# Changing an antibody Fv against Schistosoma mansoni glutathione S-transferase

The target was the GST N-terminal domain of the Schistosoma mansoni glutathione S-transferase class-mu 28 kDa isozyme.

Target sequence: EHIKVIYFDGRGRAESIRMTLVAAGVDYEDERISFQDWPKIKPTIPGGRLPAVKVTDDHGHVKWMLESLAIARYMAKKHHMMG

Starting heavy (HC) and light (LC) chains, each numbered sequentially: VH: QVQLVQSGAEVKKPGASVKVSCKASGYTFTSSVFHWVRQAPGQGLEWMGRILLSSGGTKYAPRLQDRVTMTRDTSTSTVYMELSSLRSEDTAVYYCARFDFRQPQPAFYWGQGTTVTVSS VL: DVVMTQSPLSLPVTLGQPASISCKSSQSSEEDFVYEVVNWFQQRPGQSPRRLIYETVLRASGVPDRFSGSGSGTDFTLKISRVEAEDVGVYYCMQKLENSDTFGQGTRLEIK

This is the structural model for those sequences.
Amino acid sequence: EHIKVIYFDGRGRAESIRMTLVAAGVDYEDERISFQDWPKIKPTIPGGRLPAVKVTDDHGHVKWMLESLAIARYMAKKHHMMG
Amino acid sequence: QVQLVQSGAEVKKPGASVKVSCKASGYTFTSSVFHWVRQAPGQGLEWMGRILLSSGGTKYAPRLQDRVTMTRDTSTSTVYMELSSLRSEDTAVYYCARFDFRQPQPAFYWGQGTTVTVSS
Amino acid sequence: DVVMTQSPLSLPVTLGQPASISCKSSQSSEEDFVYEVVNWFQQRPGQSPRRLIYETVLRASGVPDRFSGSGSGTDFTLKISRVEAEDVGVYYCMQKLENSDTFGQGTRLEIK
């Protein structure tokens, strides 16, 4: 499973997601977006908002997740219950 | 450039088996997923299953799982699909397709197709 | 099992005019914050399929910018802003799911 966290550079809104993943011992890729680049990136994000998380499983199934607190809660439950 | 080259056309009798090969030219990375998809004459695409190149792990469409077997040979970058107990309804073009998802831009490549004809 | 339903199944279009193909998944996400994605493939007569759109909205390499994808949840759309003769063929949506992939039935695009 590969997890990419995408968020605005210099903002803390993704921090709850990142901290939850670190606490669970889960590796993730960190992609920071400048406000200058956002108009170019926004059309490529389902739901069109940041922070966003892209989860790709071991056979290439992709899910996008938006809403930072919901994502953090989901990740904590998923990895805690799987542990 | 990635090309997928499949084995040649097959004509089979009902009850026989067929094994189709799919060889990737160019670099094949361990994260590649190979799908098999068939298309009966005049019909749409039907997913048959996939095999993970890294582990050899398979997942088959429930409708076919009792008759299909997929294997791989990582040293030759070749995957195989074997369908047993053939029926006339298995007459189709069989495609392999390679999905590389751990790349900056995920890629999806299709083989040329292999025609399998099952006739009494 | 998930069913991907395309409409229309047959789409005659005048050259230079826009075309739109709809795809609906029978499976909705259990969580409002989770977004599933689709691929769109084109199969020209006598050829293997090729991918046009991945992750619902992204054009594959070499695909002209007149092709675009959109959608979320269970409803997805492929649009061609200006149909050209080379666009004749069958278009399939595909959703990759946890344990299987599922294709729509296909939409045959023809020039009037």

Every structure, gain, loss and tie described here was computed rather than measured.

## Round 1: LC E36Y/L97Q

The LC E36Y/L97Q variant's predicted affinity was slightly higher than that of the starting design. LC E36 had hydrogen-bonded to target H61, whereas the tyrosine lay against target H61 and K63, perhaps benefiting from its broad ring. LC position 97 only grazed target H61 with either side chain. Both changes were kept.

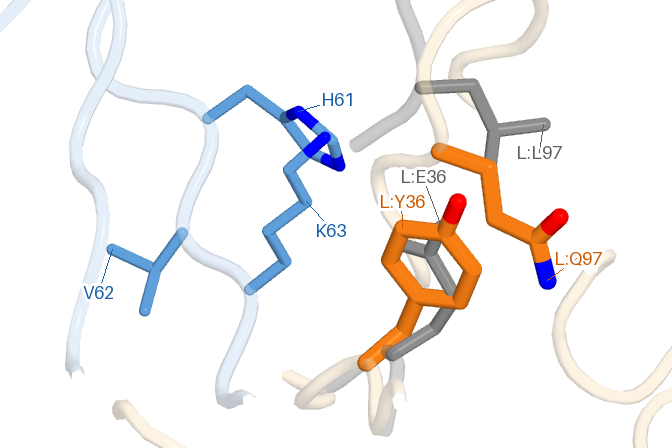
LC E36Y/L97Q, with old side chains in gray, new ones in orange and target H61, V62 and K63 in blue. These views use one predicted model apiece and draw its polar contacts as dashes; the description keeps to bonds found in a majority of the models.

## Round 2: LC V37W/E55S

As for LC V37W/E55S, it was predicted to bind far worse than the best design so far. LC V37 had rested on target V62, and LC E55 had formed a salt bridge with target K54. The variant could not be placed reliably, so crowding by tryptophan and loss of the charge pair were only possible explanations.

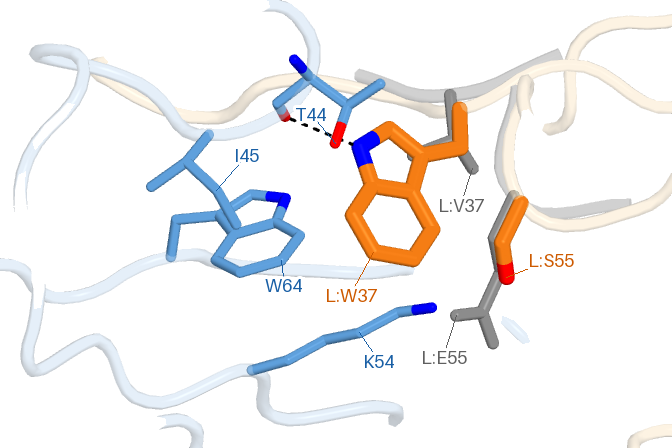
LC V37W/E55S near target T44, I45, K54 and W64, with the old binder laid onto the new pose.

## Round 3: LC F33V/K96M

Think of LC F33V/K96M as neutral for predicted binding. LC F33 had covered target M65, E67, A70 and Y74 and made a backbone hydrogen bond with target L66; valine reached only A70. LC M96 leaned on target H61, replacing a backbone hydrogen bond. A loss and a gain may have cancelled, and the pair was not kept.

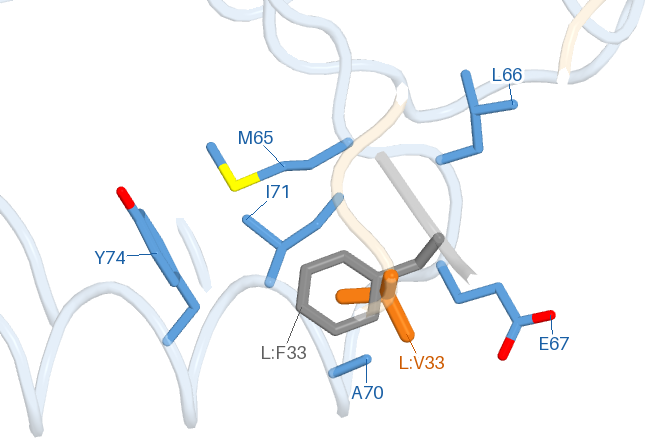
LC F33V beside target M65, L66, E67, A70, I71 and Y74.

## Round 4: LC F33Y/V37Y/K96N

The binder with LC F33Y/V37Y/K96N was a weaker predicted hit than the best design so far. LC Y33 no longer reached target Y74, and LC N96 sat against target H61. LC Y37 spread from target V62 to K54 and W64, hydrogen-bonding to the latter. Meanwhile HC contacts with target D58, H59 and G60 thinned, suggesting that added bulk had shifted the antibody.

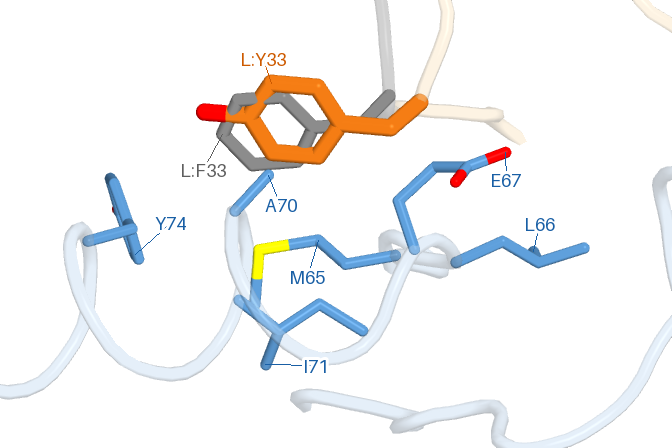
LC F33Y with target M65, E67, A70 and Y74.

## Round 5: LC Y35F/K96M

LC Y35F/K96M strengthened predicted binding. Without the hydroxyl, LC F35 still lay against target P46 and L66 and kept the backbone hydrogen bond with target W64. LC M96 again traded a backbone bond for packing against target H61, which also gained a hydrogen bond from LC D101. Less polar side chains plausibly suited these ring and aliphatic surfaces, though neither change was tested alone. Both were carried forward.

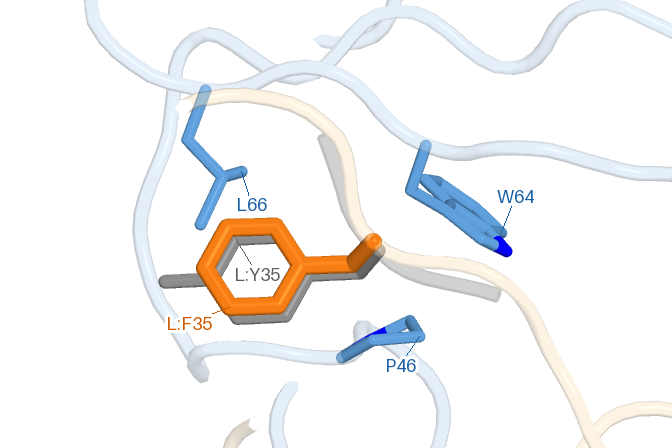
LC Y35F beside target P46, W64 and L66.

## Round 6: HC L52P/Q105I

After HC L52P/Q105I, computed affinity was about the same. Proline touched target H59 as leucine had, and HC position 105 made no lasting contact either way. The smaller nonpolar residue seemed sufficient beside the histidine, but the best design so far stood.

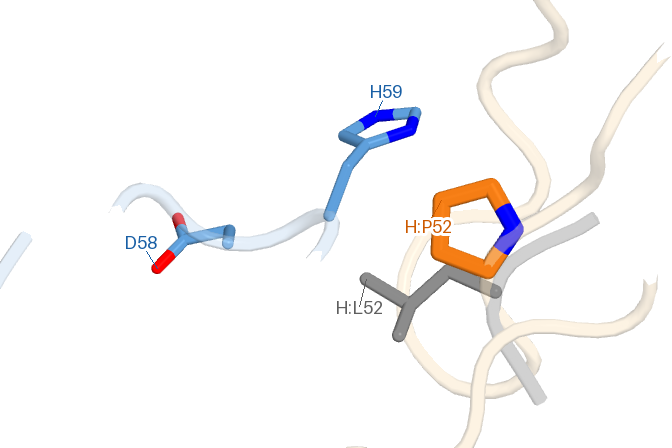
HC L52P next to target D58 and H59.

## Round 7: HC G57T and LC F35E/V37M

With HC G57T and LC F35E/V37M, modelled affinity was lower than for the best design so far. HC T57 merely brushed target H59. LC E35 kept the ring's contacts but put a charge against nonpolar target P46 and L66, a likely cost. LC M37 extended beyond target V62 to P46 and W64, while LC F33 lost target M65, A70 and Y74.

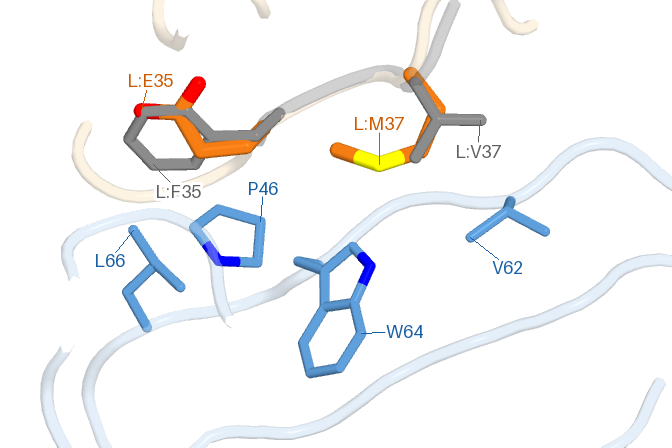
LC F35E/V37M among target P46, V62, W64 and L66.

## Round 8: HC F99R/F101Y

Here is how HC F99R/F101Y fared: it was predicted to bind worse. HC F99 had covered target G60, and HC F101 target T56 and the D58–G60 loop. Both replacements hydrogen-bonded to that loop's backbone, but the T56 contact disappeared, as did the salt bridge from HC R102 to target D58. The new bonds may not have repaid the cost of taking polar groups out of water.

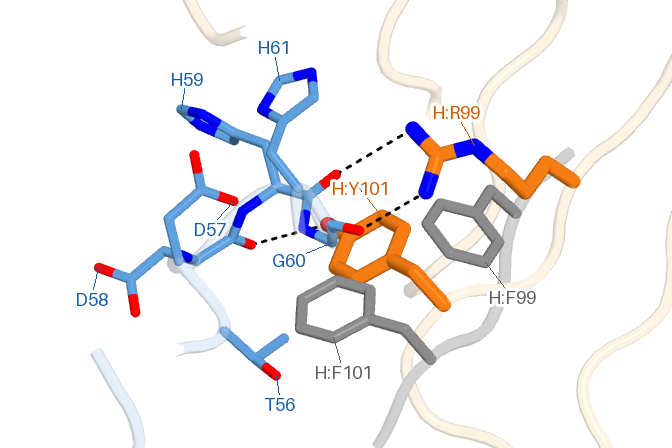
HC F99R/F101Y along target T56 through H61.

## Round 9: HC R50S/F101S

HC R50S/F101S amounted to a neutral change for predicted binding and was not kept. HC S50 hydrogen-bonded to target H59 without arginine's packing, and HC S101 only skimmed the loop that the ring had covered. HC R102 lost its salt bridge, while HC K59 formed one with target D57, possibly compensating.

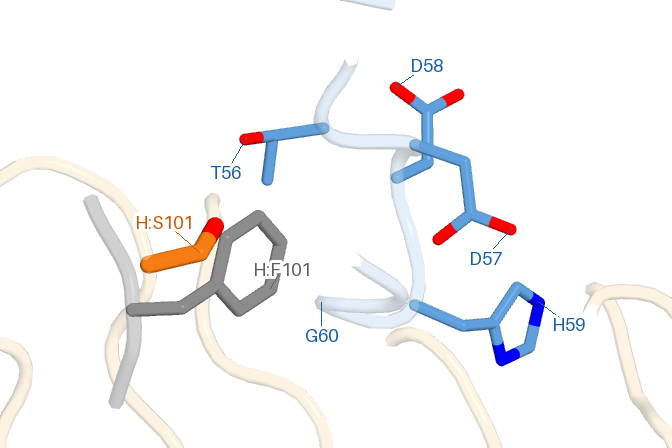
HC F101S beside target T56 through G60.

## Round 10: HC F101T and LC V34I

The binder with HC F101T and LC V34I was a comparable predicted hit to the best design so far, which stayed in place. Of the ring's contacts, HC T101 retained only target G60. LC I34 kept target K63 and exchanged M65 for Y74. The HC R102 salt bridge vanished again, suggesting that neither it nor the ring was essential.

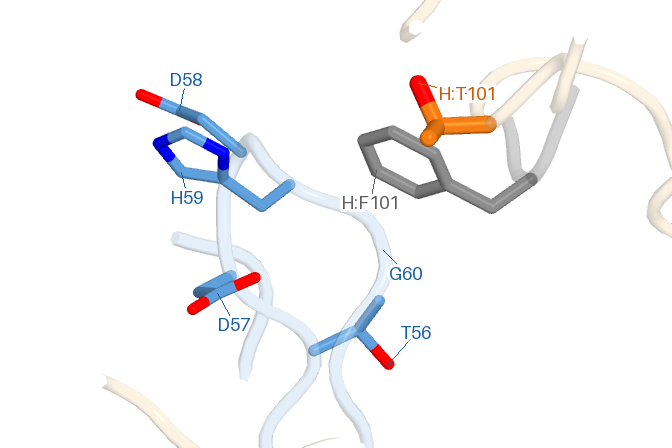
HC F101T facing target T56 through G60.

## Round 11: HC G57Q/R102K and LC Q97H

HC G57Q/R102K with LC Q97H probably weakened modelled binding. HC position 57 stayed clear of the target, and HC K102, although still positive, did not reproduce arginine's pairing with target D58. The backbone hydrogen bond at LC position 97 moved from target H61 to H59. Elsewhere, LC V57 left target T44 and LC D101 lost its bond to target H61, so no single cause stood out.

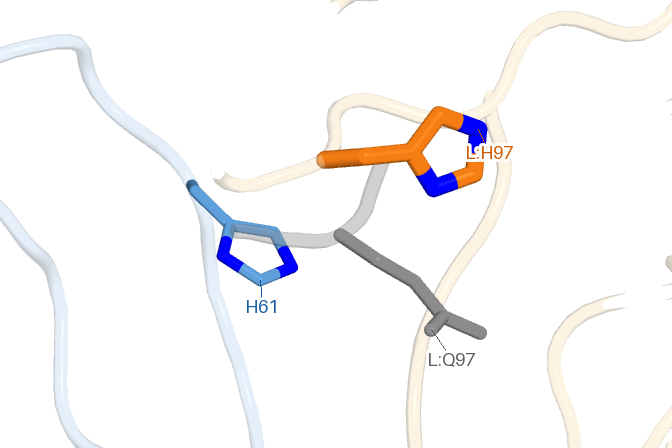
LC Q97H near target H61.

## Round 12: HC F29S and LC F33V/V37P

After HC F29S and LC F33V/V37P, predicted affinity was lower. LC V33 kept the backbone bond with target L66 but gave up M65 and Y74, while LC P37 met target V62 as valine had. HC position 29 had no stable target contact, although removing its ring might have loosened its own loop. The contacts alone did not explain the drop.

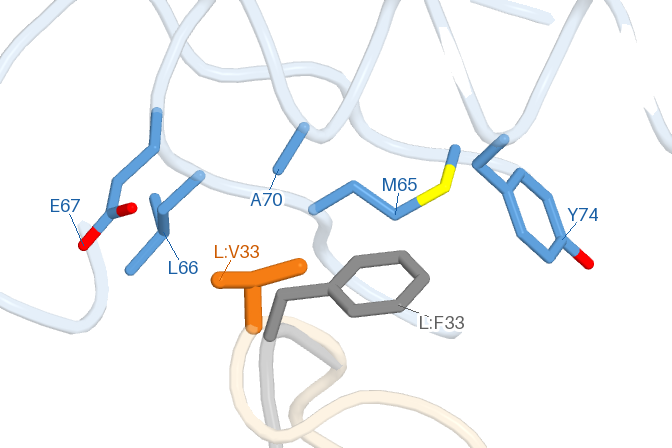
LC F33V with target M65, L66, E67, A70 and Y74.

## Round 13: HC F101Y and LC D101T

The variant carrying HC F101Y and LC D101T had lower computed affinity than the best design so far. Tyrosine again bonded to the backbone of target D58 and lost T56. LC T101 lacked aspartate's hydrogen bond to target H61, and LC M96 also slipped off that histidine. Either the added hydroxyl or the looser hold on H61 could have been responsible.

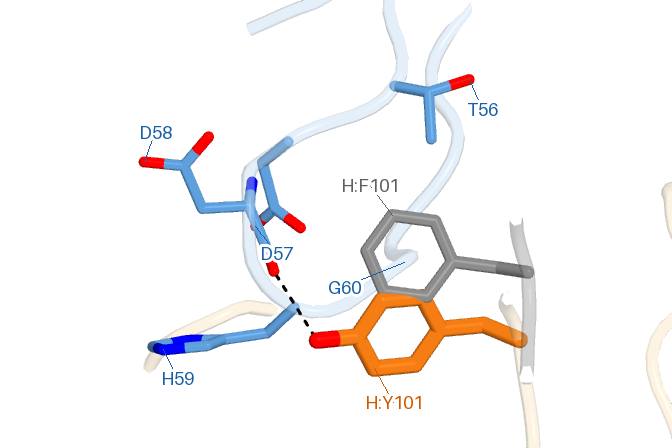
HC F101Y alongside target T56 through G60.

## Round 14: LC F35Y/Y36P

As for LC F35Y/Y36P, it was expected to bind about the same, and it was not kept. LC Y35 preserved phenylalanine's contacts and added packing against target W64. LC P36 gave up target K63 and just grazed V62. Apparently either aromatic residue could serve at LC position 35, and position 36 did not require one.

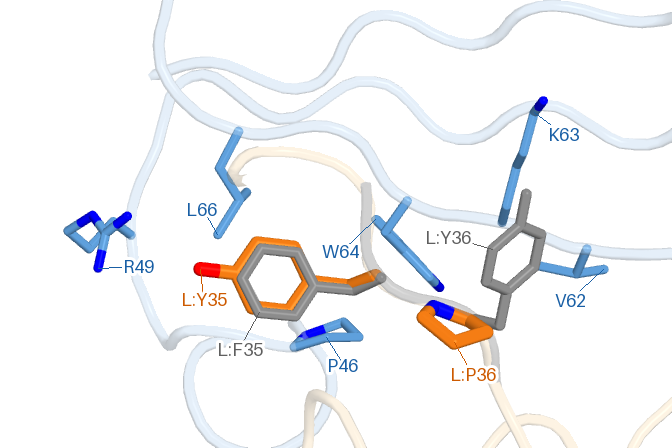
LC F35Y/Y36P near target P46, V62, K63, W64 and L66.

## Round 15: HC R50T and LC Y36D/V57D

Think of HC R50T with LC Y36D/V57D as a large downgrade to predicted binding. HC T50 still touched target H59, without arginine's hydrogen bond. LC D36 and D57 hardly reached target K63 and T44, where their predecessors had packed. Aspartate is short and costly to strip of water, and neither formed a salt bridge in return. LC D32 also approached target E67, likely adding repulsion.

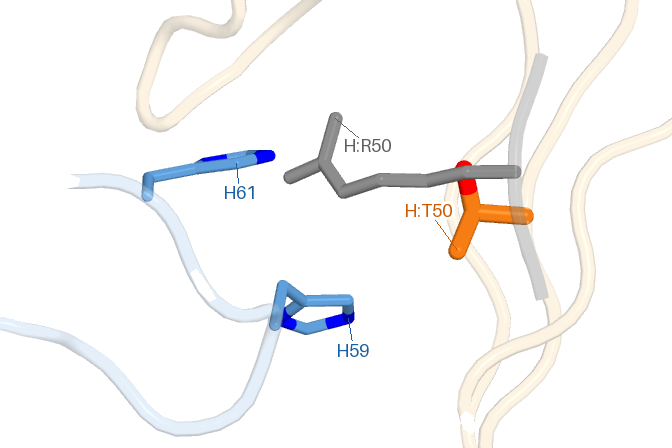
HC R50T beside target H59 and H61.

## Round 16: HC F99E and LC F35Y/V57S

The binder with HC F99E and LC F35Y/V57S was a weaker modelled hit than the best design so far. Packing gave way to glancing contact both between HC position 99 and target G60 and between LC position 57 and target T44. LC Y35 kept the ring's contacts and had been tolerated before, making the other two changes likelier causes.

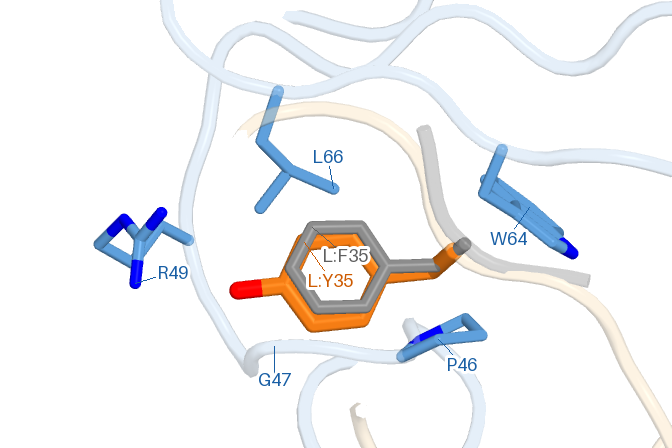
LC F35Y among target P46, G47, R49, W64 and L66.

## Round 17: HC L52K and LC V37L

HC L52K with LC V37L weakened predicted binding. HC K52 kept target H59 and added packing and a hydrogen bond to target D58's backbone. LC L37 reached past target V62 to W64, while LC F33 lost target Y74. Partly burying a charge, or enlarging LC position 37 even modestly, may have outweighed the new contacts.

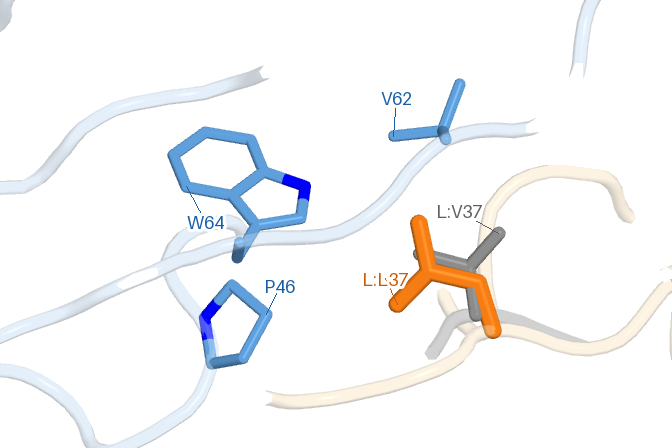
LC V37L next to target P46, V62 and W64.

## Round 18: HC R50L/L52P and LC V37P

After HC R50L/L52P and LC V37P, computed affinity was higher, and all three were kept. HC L50 lost arginine's hydrogen bond but still pressed against target H59, alongside HC P52 and, newly, HC K59. LC P37 stayed on target V62. Nonpolar packing around the histidine and stiffer loops might have helped. Each proline had appeared earlier without a gain, so the credit belonged to the combination.

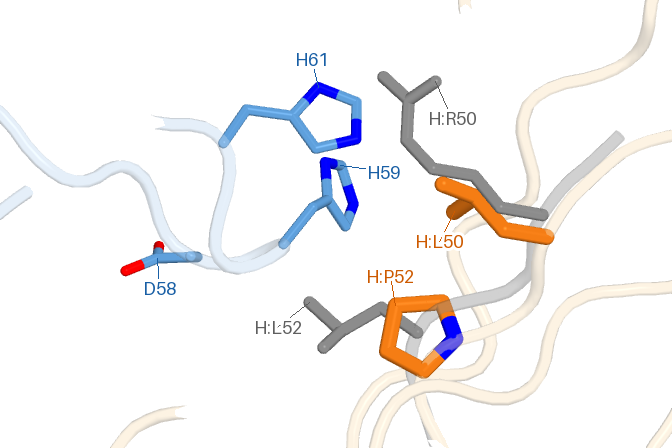
HC R50L/L52P with target D58, H59 and H61.

## Round 19: LC F33V/V34I/L58N

The LC F33V/V34I/L58N variant's predicted affinity roughly matched that of the best design so far, and it was not kept. LC V33 lost target M65, I71 and Y74 but held A70 and the backbone bond with L66. LC I34 retained only target K63, and LC N58 lost leucine's faint contact with target T44. The lost packing seemed dispensable, or was offset by new contacts such as LC E98 against target K63.

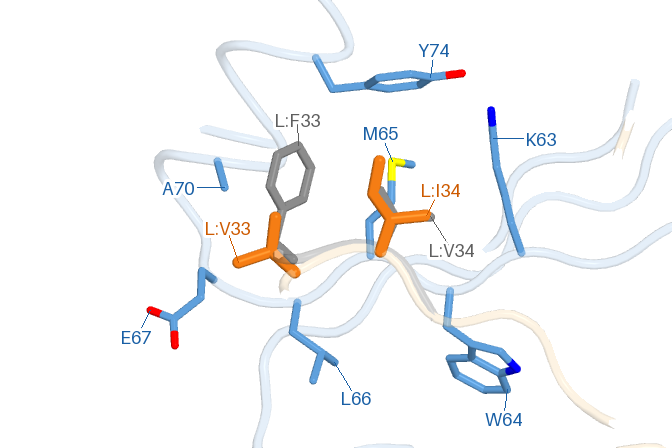
LC F33V/V34I near target K63, M65, L66, E67, A70 and Y74.

## What this target wants from a binder

The overall best came from round 18. It carried HC R50L/L52P and LC Y35F/E36Y/V37P/K96M/L97Q and was predicted to bind far better than the start, with moderate confidence in the modelled interface.

Final sequences: VH: QVQLVQSGAEVKKPGASVKVSCKASGYTFTSSVFHWVRQAPGQGLEWMGLIPLSSGGTKYAPRLQDRVTMTRDTSTSTVYMELSSLRSEDTAVYYCARFDFRQPQPAFYWGQGTTVTVSS VL: DVVMTQSPLSLPVTLGQPASISCKSSQSSEEDFVFYPVNWFQQRPGQSPRRLIYETVLRASGVPDRFSGSGSGTDFTLKISRVEAEDVGVYYCMQMQENSDTFGQGTRLEIK

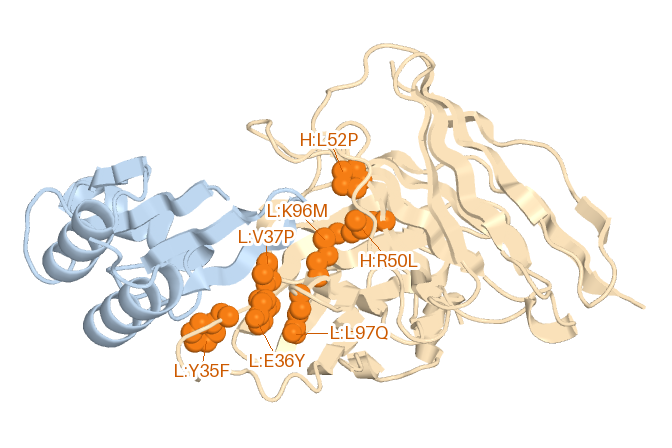
The whole final complex, with the target pale blue, the binder pale orange and side chains that differ from the start as orange spheres.

The predictions favored largely nonpolar packing around target H59, G60 and H61. HC L50 and P52 met H59, HC F99 covered G60, and LC M96 lay against H61, supported by a hydrogen bond from LC D101. HC F101 also covered this turn, but variants with serine or threonine there held level.

Along target V62 to L66, the predictions favored backbone hydrogen bonds from LC positions 33 and 35, an aromatic ring at LC 35, and a compact valine or proline at LC 37. Side chains at LC 33, 34 and 36 had more latitude. The best design also kept LC E55 paired with target K54 and LC V57 against target T44.

The predictions disfavored variants with larger residues at LC 37, charges at HC 99 or LC 35, small polar residues at LC 57, or tyrosine at HC 101, even when these added contacts. Each came with other changes, so these were trends rather than isolated effects.